Reshaping a nanobody against a bacterial MIP18 family-like domain

The surface this nanobody covers, on a bacterial MIP18 family-like domain-containing protein, combines exposed loops with helical segments near the C-terminus. It offers leucines and aromatic rings, with charged side chains among them.

Target sequence: MNTPKKKIQEIKNQLKQVLDPELKVNIVDLGLVYNIAYDLAQRKVHIQMTLTTIGCPLGPMIEKEVKEKLKDIEGIKEIEVELVWEPAWNQNMITEEGKQQLKFGW

Starting nanobody: QVQLQESGGGLVQAGGSLRLSCAASGSHSHLGKMGWYRQAPGKQRELVAVIIPGIILDADSVKGRFTISRDNAKNTVYLQMDSLRPEDTAVYYCNAHERGEENKQYWGQGTQVTVSS

Predicted structure:
């Protein structure tokens, strides 16, 4: 029923509820989500994302939270989260909303 | 308990420079975000700049003129202020936040910066 484009936006909106536990800003506004792919036939989501620091021990916790936020979205059967380190994250990837949260949201 | 002590304020002519320092003492190993705020007479306190590991953010009004930095070995944060303008006149306050869920924050007592025309 929903187009793939609409499904990707729904997924992105749910990812905005996943916070980096140290920075207290969601992973989308921190620029940590590099790609969202949805395969309609397989009903599979592939999230390509990174962390602010290579080897961050919070990676497994964030991956778990991503899967929790996406599991109840209709039309999703499988969720894959891929941690990548290229391109390396830098602060210019933070959205304007993310910058406002870091400045004033604590 | 953390104590923050600012220094480096004073009187300077427009176009000049000052460097503010803020030294943290006490149980400061858990400080994650540090920054500078300022308050001019009759105005609300406003953000100048913040530093978090890997991230530096500043207010548009000081962009390109002020630089925040942190010396972790000394637990000191600095604010290098260049191309100063009379509108930069204010009391400058150091602020620090503990990392973690408590969101505890600390303020210094402030240092006066006065920029004459």
């Amino acid at each position: 029923m929903n187009t793939p484009k609409k499904k990707i936006q729904e997924i992105k909106n749910q990812l905005k509820q996943v916070l980096d536990p140290e920075l207290k800003v969601n992973i989308v506004d921190l620029g940590l989500v590099y790609n969202i792919a949805y395969d309609l036939a397989q009903r599979k989501v592939h999230i390509q994302m990174t962390l602010t620091t290579i080897g961050c021990p919070l990676g497994p916790m964030i991956e778990k939270e991503v899967k929790e936020k996406l599991k109840d979205i209709e039309g999703i059967k499988e969720i894959e989260v891929e941690l990548v380190w290229e391109p390396a994250w830098n602060q210019n990837m933070i959205t304007e909303e993310g910058k406002q949260q870091l400045k004033f949201g604590w | 308990q953390v104590q923050l002590q600012e220094s480096g304020g004073g009187l300077v002519q427009a176009g000049g420079s000052l460097r503010l320092s803020c030294a943290a003492s006490g149980s400061h190993s858990h400080l994650g975000k540090m920054g500078w705020y300022r308050q001019a007479p009759g105005k609300q306190r406003e953000l100048v700049a913040v530093i978090i590991p890997g991230i530096i953010l500043d207010a548009d009004s000081v962009k390109g003129r002020f630089t925040i930095s942190r010396d972790n070995a000394k637990n000191t944060v600095y604010l290098q202020m260049d191309s100063l303008r009379p509108e930069d006149t204010a009391v400058y306050y150091c602020n620090a936040h503990e990392r973690g869920e408590e969101n505890k924050q600390y303020w210094g007592q402030g240092t006066q910066v006065t920029v004459s025309s």

Every structure and change in binding described here is computed, and none is measured in the lab. Numbering is sequential along each chain, without an antibody scheme. Substitutions are always in the binder, and each variant is compared with the template, the best design so far.

At the outset, the binder's CDR2 residues Ile52, Ile55 and Leu57 rest against target Leu23, Trp89, Ile94, Lys99, Leu102 and Lys103. Binder Lys33 and His97 meet target Trp106, and framework Leu47 meets target Lys103 and Phe104.

1. Does Asp58Glu+Glu101Gln bind more tightly or more loosely than the template? Neither; it is predicted to bind about as well. Position 58 in CDR2 grazes target Lys103 with either acid, while position 101 in CDR3 gives up a marginal contact with target Lys24. Little seems to be at stake, and the template stays.

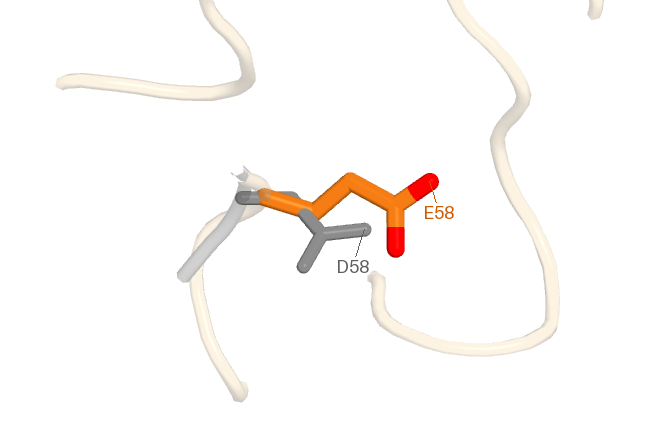
Asp58Glu, with no target residue near enough to draw; close-ups show old side chains in gray, new ones in orange and target residues in blue. Here and below, any dashes link polar atoms that lie close in one sampled model; some don't hold up in repeat predictions, and the text doesn't count them.

2. Would you keep Ile52Asn+Gly54Arg or drop it? Drop it; predicted binding suffers badly. In the template's CDR2, Ile52 lies against target Leu23, and Gly54 skims target Trp89 and Gln91. The variant cannot be placed reliably, so its contacts are unknown. Lost hydrophobic packing or arginine's bulk could be responsible.

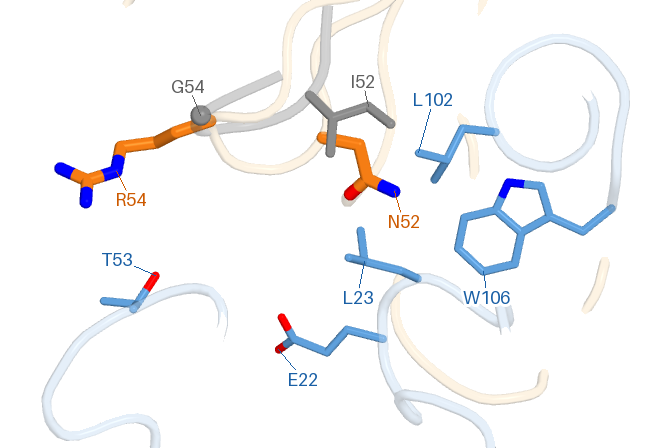
Ile52Asn+Gly54Arg with target Glu22, Leu23, Thr53, Leu102 and Trp106.

3. Would Gly54Gln disrupt binding? No, modelled binding looks undisturbed. Glycine brushes target Trp89 and Gln91, and glutamine brushes only Gln91. There is apparently room for a side chain, but this one finds no firm partner, and the template is unchanged.

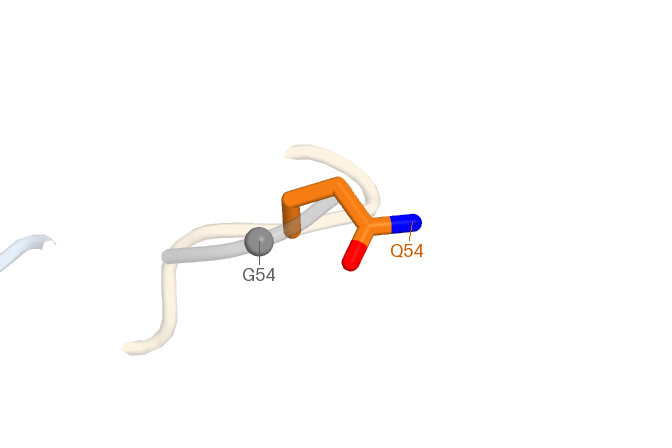
Gly54Gln, with no target residue near enough to draw.

4. What does Asn103Arg do to affinity? It raises the predicted affinity. The CDR3 asparagine hardly reaches target Lys24, whereas arginine lies along target Lys24 and Trp106 and hydrogen-bonds to the backbone of target Glu22 and Leu23. Its length and hydrogen-donating tip probably suit this loop's carbonyls. Binder Lys33 also gains a bond to the backbone of target Lys103. This becomes the template.

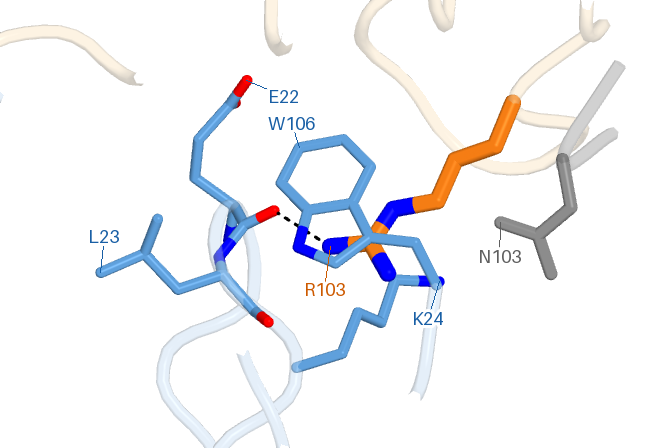
Asn103Arg with target Glu22, Leu23, Lys24 and Trp106.

5. How would you characterise Lys33Arg+Pro53Leu? Binding is predicted to improve. In CDR1, Arg33 keeps lysine's contact with target Trp106 and its backbone bond to target Lys103, but loses the one to target Leu102. In CDR2, proline has no lasting contact, whereas Leu53 settles against target Glu22 and Leu23. Binder Ile55 also gains packing against target Gln91. The added packing may explain the gain, though neither substitution is isolated. Both join Arg103 in the template.

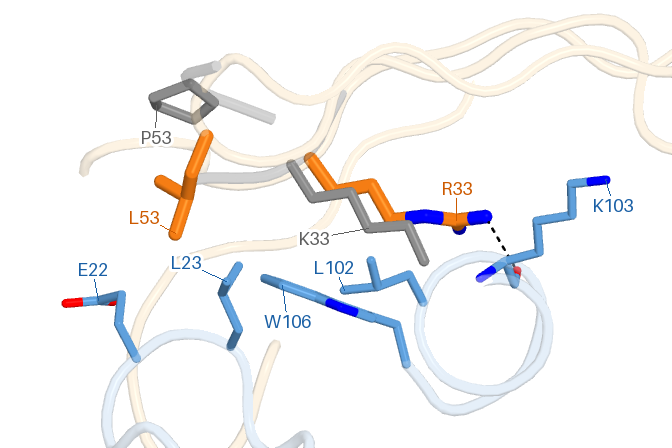
Lys33Arg+Pro53Leu with target Glu22, Leu23, Leu102, Lys103 and Trp106.

6. Is Arg99Met+Arg103Met a tighter or a looser binder? Looser, by the prediction. In CDR3, Met99 trades a salt bridge with target Glu22 for packing against that residue and target Trp106. Met103 still touches target Lys24 and Trp106 but loses the bond to the backbone of target Leu23. Arginine's length without its polar tip seems insufficient at one or both positions, and both arginines stay.

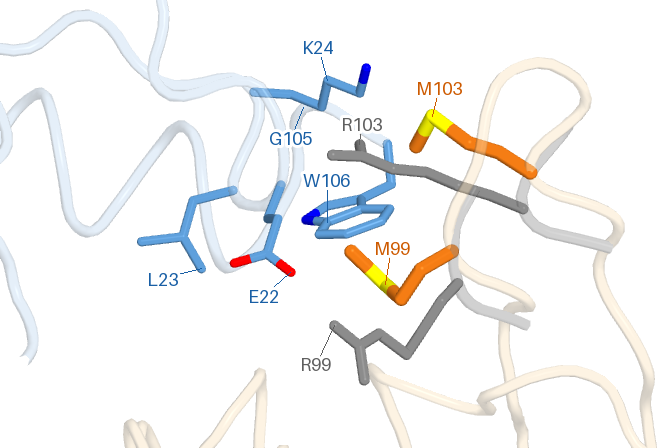
Arg99Met+Arg103Met with target Glu22, Leu23, Lys24, Gly105 and Trp106.

7. Should we keep Leu53Ser+Glu101Asp? No, computed binding suffers. Ser53 hydrogen-bonds to target Glu22 but surrenders leucine's packing against target Glu22 and Leu23. Glu101 forms a salt bridge with target Lys24 in this template, and the shorter aspartate loses it. Binder Arg103 also comes away from target Lys24 and Trp106. New contacts, from binder Arg33 to the backbone of target Leu102 and from binder Glu102 to target Trp106, apparently fail to compensate.

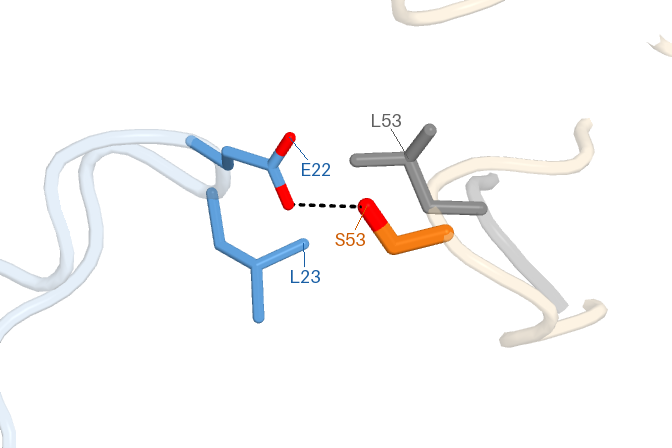
Leu53Ser with target Glu22 and Leu23.

8. Would Arg33Ile+Leu53Ile disrupt binding? Yes, severely, in the prediction, so it is dropped. Ile33 still touches target Trp106 but cannot make arginine's bond to the backbone of target Lys103. Ile53 meets target Glu22 and Leu23, as leucine does. The lost bond is the visible suspect, though isoleucine's branching could hurt at either position.

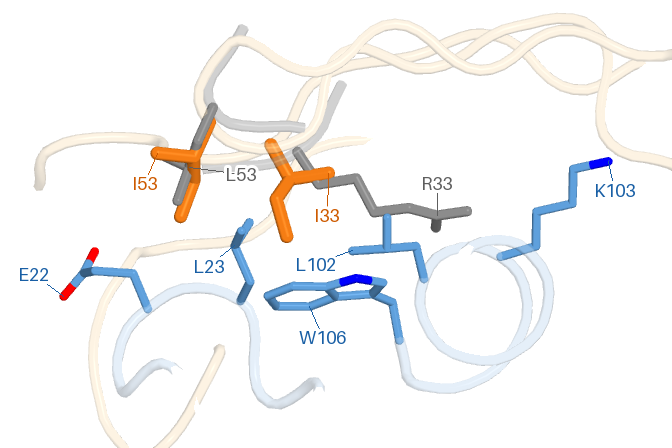
Arg33Ile+Leu53Ile with target Glu22, Leu23, Leu102, Lys103 and Trp106.

9. What happens to affinity with Arg99His+Arg103Leu? Predicted affinity falls sharply. His99 touches target Glu22 without a salt bridge, and Leu103 loses all of arginine's hold on target Leu23, Lys24 and Trp106. These shorter, largely uncharged side chains probably cannot engage the loop, and the template stands.

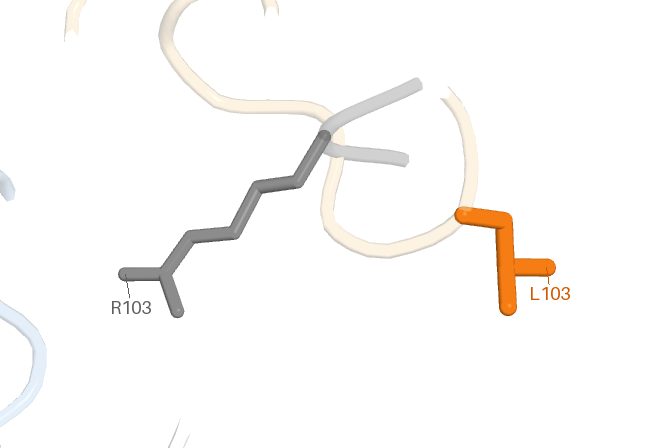
Arg103Leu, with the old binder laid onto the new pose and no target residue near enough to draw.

10. How does Ile55Asn+Arg99Ser fare? Modelled binding is greatly impaired, and the variant is set aside. Ile55 nestles among target Leu23, Trp89, Gln91, Ile94 and Leu102, while Arg99 pairs with target Glu22. No trustworthy arrangement emerges for the variant, so we can only infer that polar asparagine suits that mostly greasy pocket poorly and that serine forfeits the charge pair.

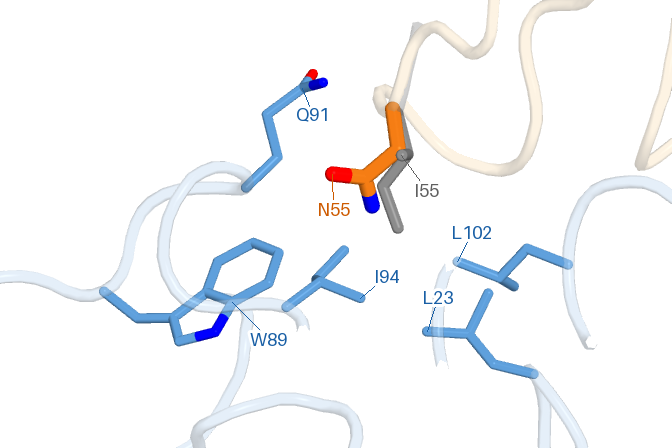
Ile55Asn, laid onto the earlier design's pose, with target Leu23, Trp89, Gln91, Ile94 and Leu102.

11. Does Gly32Ile+Gly54Gln tighten or loosen binding? It is predicted to tighten it. In CDR1, Gly32 only skims target Trp106, whereas isoleucine fills space against target Glu22 and Trp106. Position 54 goes from grazing target Gln91 to hydrogen-bonding with the backbone of target Thr52, and binder Glu101 gains a backbone bond to target Lys24. Gly54Gln alone was neutral, but on an earlier template and without its new bond, so Ile32 cannot take sole credit. Both enter the template.

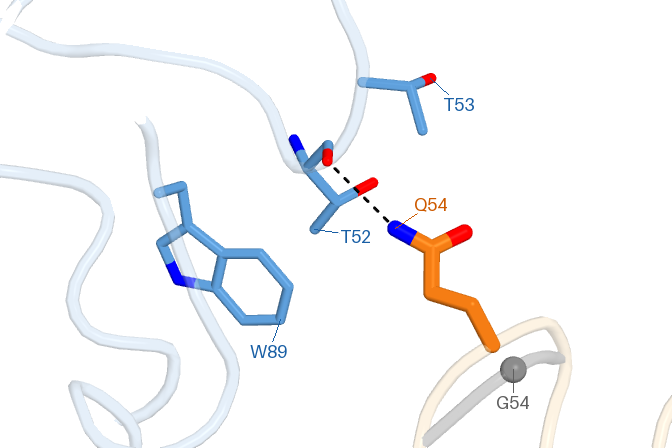
Gly54Gln with target Thr52, Thr53 and Trp89.

12. Is Arg33Tyr worth keeping? No, predicted binding suffers. Tyrosine preserves both the bond to the backbone of target Lys103 and the contact with target Trp106, and binder Arg103 even gains a bond to the backbone of target Glu22. The contacts do not explain the loss; arginine's charge or flexibility may matter.

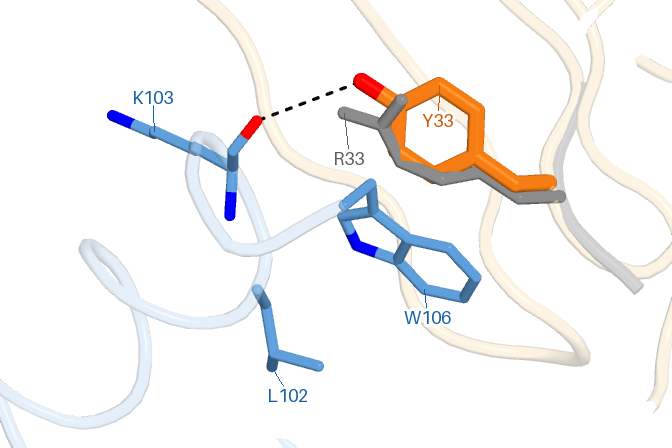
Arg33Tyr with target Leu102, Lys103 and Trp106.

13. Does Ile52Asn+Arg99Ile disturb binding? Yes, computed binding is badly disrupted, and the template holds. Ile52 now sits against target Leu102 and Trp106, while asparagine touches Leu23 and Trp106 instead. Ile99 meets target Glu22 with no salt bridge. Binder Glu101 and Arg103 lose their bonds to target Lys24 and Leu23, respectively, suggesting that CDR3's grip on the loop slackens.

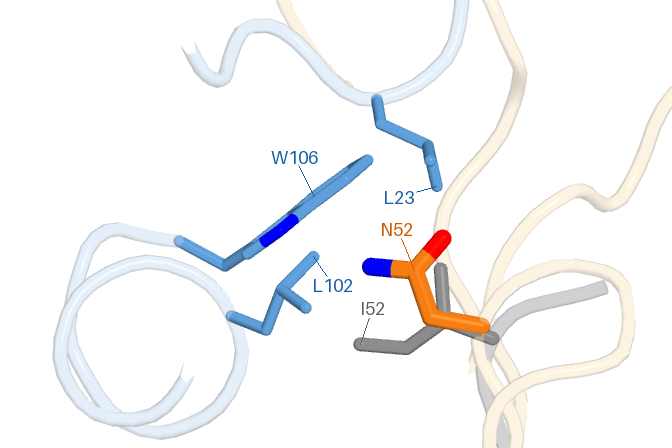
Ile52Asn with target Leu23, Leu102 and Trp106.

14. What does Ile32Arg+Asp58Lys do to affinity? It greatly reduces the expected affinity, and neither substitution is kept. Arg32 loses isoleucine's packing against target Glu22 and Trp106 and merely grazes Glu22, despite their opposite charges. Lys58 loses the backbone bond that Asp58 makes to target Lys103 in this template, perhaps through repulsion between the lysines. Binder Leu57 leaves target Lys99, and the CDR3 bonds to target Leu23 and Lys24 disappear.

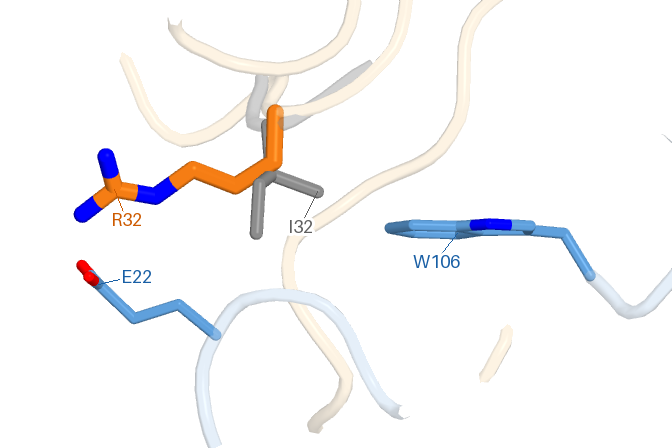
Ile32Arg with target Glu22 and Trp106.

15. How would you describe the outcome of Arg33Trp+Arg99Met? Predicted binding is heavily impaired, so we keep the template. Trp33 touches target Trp106 but loses the bond to target Lys103, and Met99 scarcely reaches target Glu22, the former salt-bridge partner. Binder Gln54 gains a bond to target Thr53, but binder Ile32 leaves target Glu22 and binder Leu47 leaves target Lys103 and Phe104. The bulky ring may be shifting its neighbours.

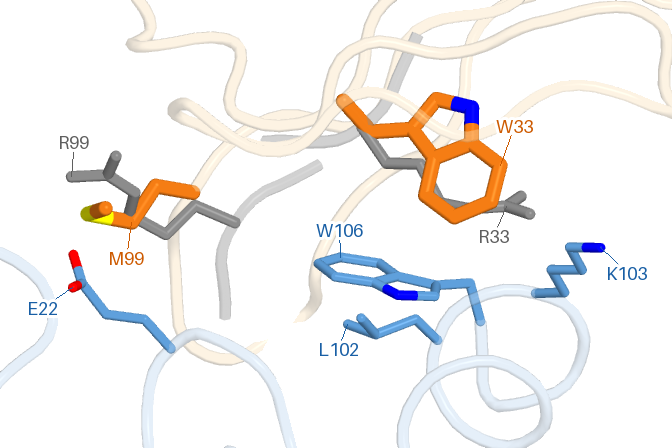
Arg33Trp+Arg99Met with target Glu22, Leu102, Lys103 and Trp106.

16. Does Arg33Leu+Leu53Ile bind more tightly or more loosely? More loosely, the prediction says, and it is dropped. Leu33 retains contact with target Trp106 but not the bond to target Lys103. Ile53 adds target Glu22 to leucine's contact with target Leu23, yet binder Leu47 and Leu57 leave target Phe104 and Lys99, respectively. Packing alone again seems inadequate at position 33, though Ile53 may share the blame.

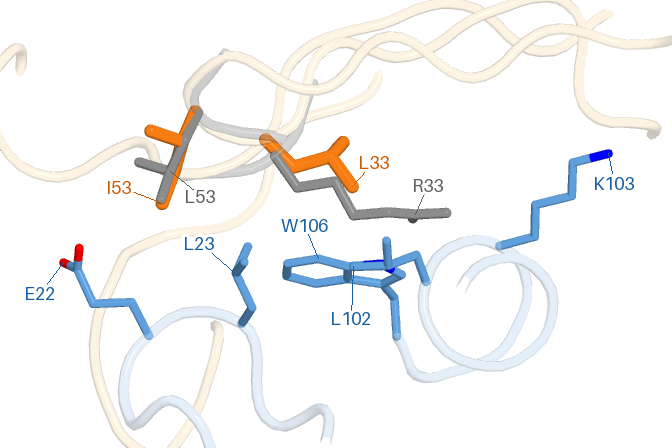
Arg33Leu+Leu53Ile with target Glu22, Leu23, Leu102, Lys103 and Trp106.

The best design is variant 11, carrying Gly32Ile+Lys33Arg+Pro53Leu+Gly54Gln+Asn103Arg. It is predicted to bind far better than the starting nanobody, with a confidently modelled interface.

Final nanobody: QVQLQESGGGLVQAGGSLRLSCAASGSHSHLIRMGWYRQAPGKQRELVAVIILQIILDADSVKGRFTISRDNAKNTVYLQMDSLRPEDTAVYYCNAHERGEERKQYWGQGTQVTVSS

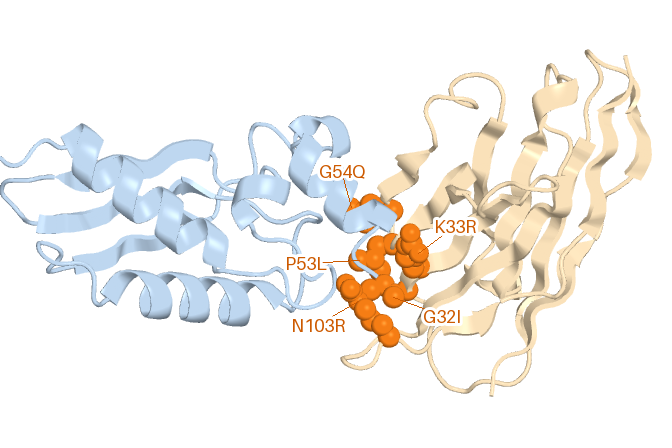
The final complex, with the target in pale blue, the binder in pale orange and side chains that differ from the start as orange spheres.

So what does this target want? The predictions favor a hydrophobic CDR2, with binder Ile55 in the pocket lined by target Leu23, Trp89, Ile94 and Leu102, and binder Ile52 and Leu53 beside it. Binder Ile32 and His97 cover target Trp106, while binder Leu47 and Leu57 rest along the helix bearing target Lys103. Binder Gln54, Ile56 and Asp58 add hydrogen bonds to target Thr52, Gln91 and Lys103, respectively.

They also favor three binder arginines: Arg33 reaching the backbone of target Lys103, Arg99 pairing with target Glu22, and Arg103 bonding to the backbone of target Leu23. They argue against hydrophobic or aromatic replacements for these arginines, small polar residues at binder positions 52, 53 and 55, and positive charge at 32 or 58. Most of these warnings come from paired substitutions, so the evidence is firmest for the two tested alone on which the prediction moves: arginine over asparagine at binder position 103, and arginine over tyrosine at 33.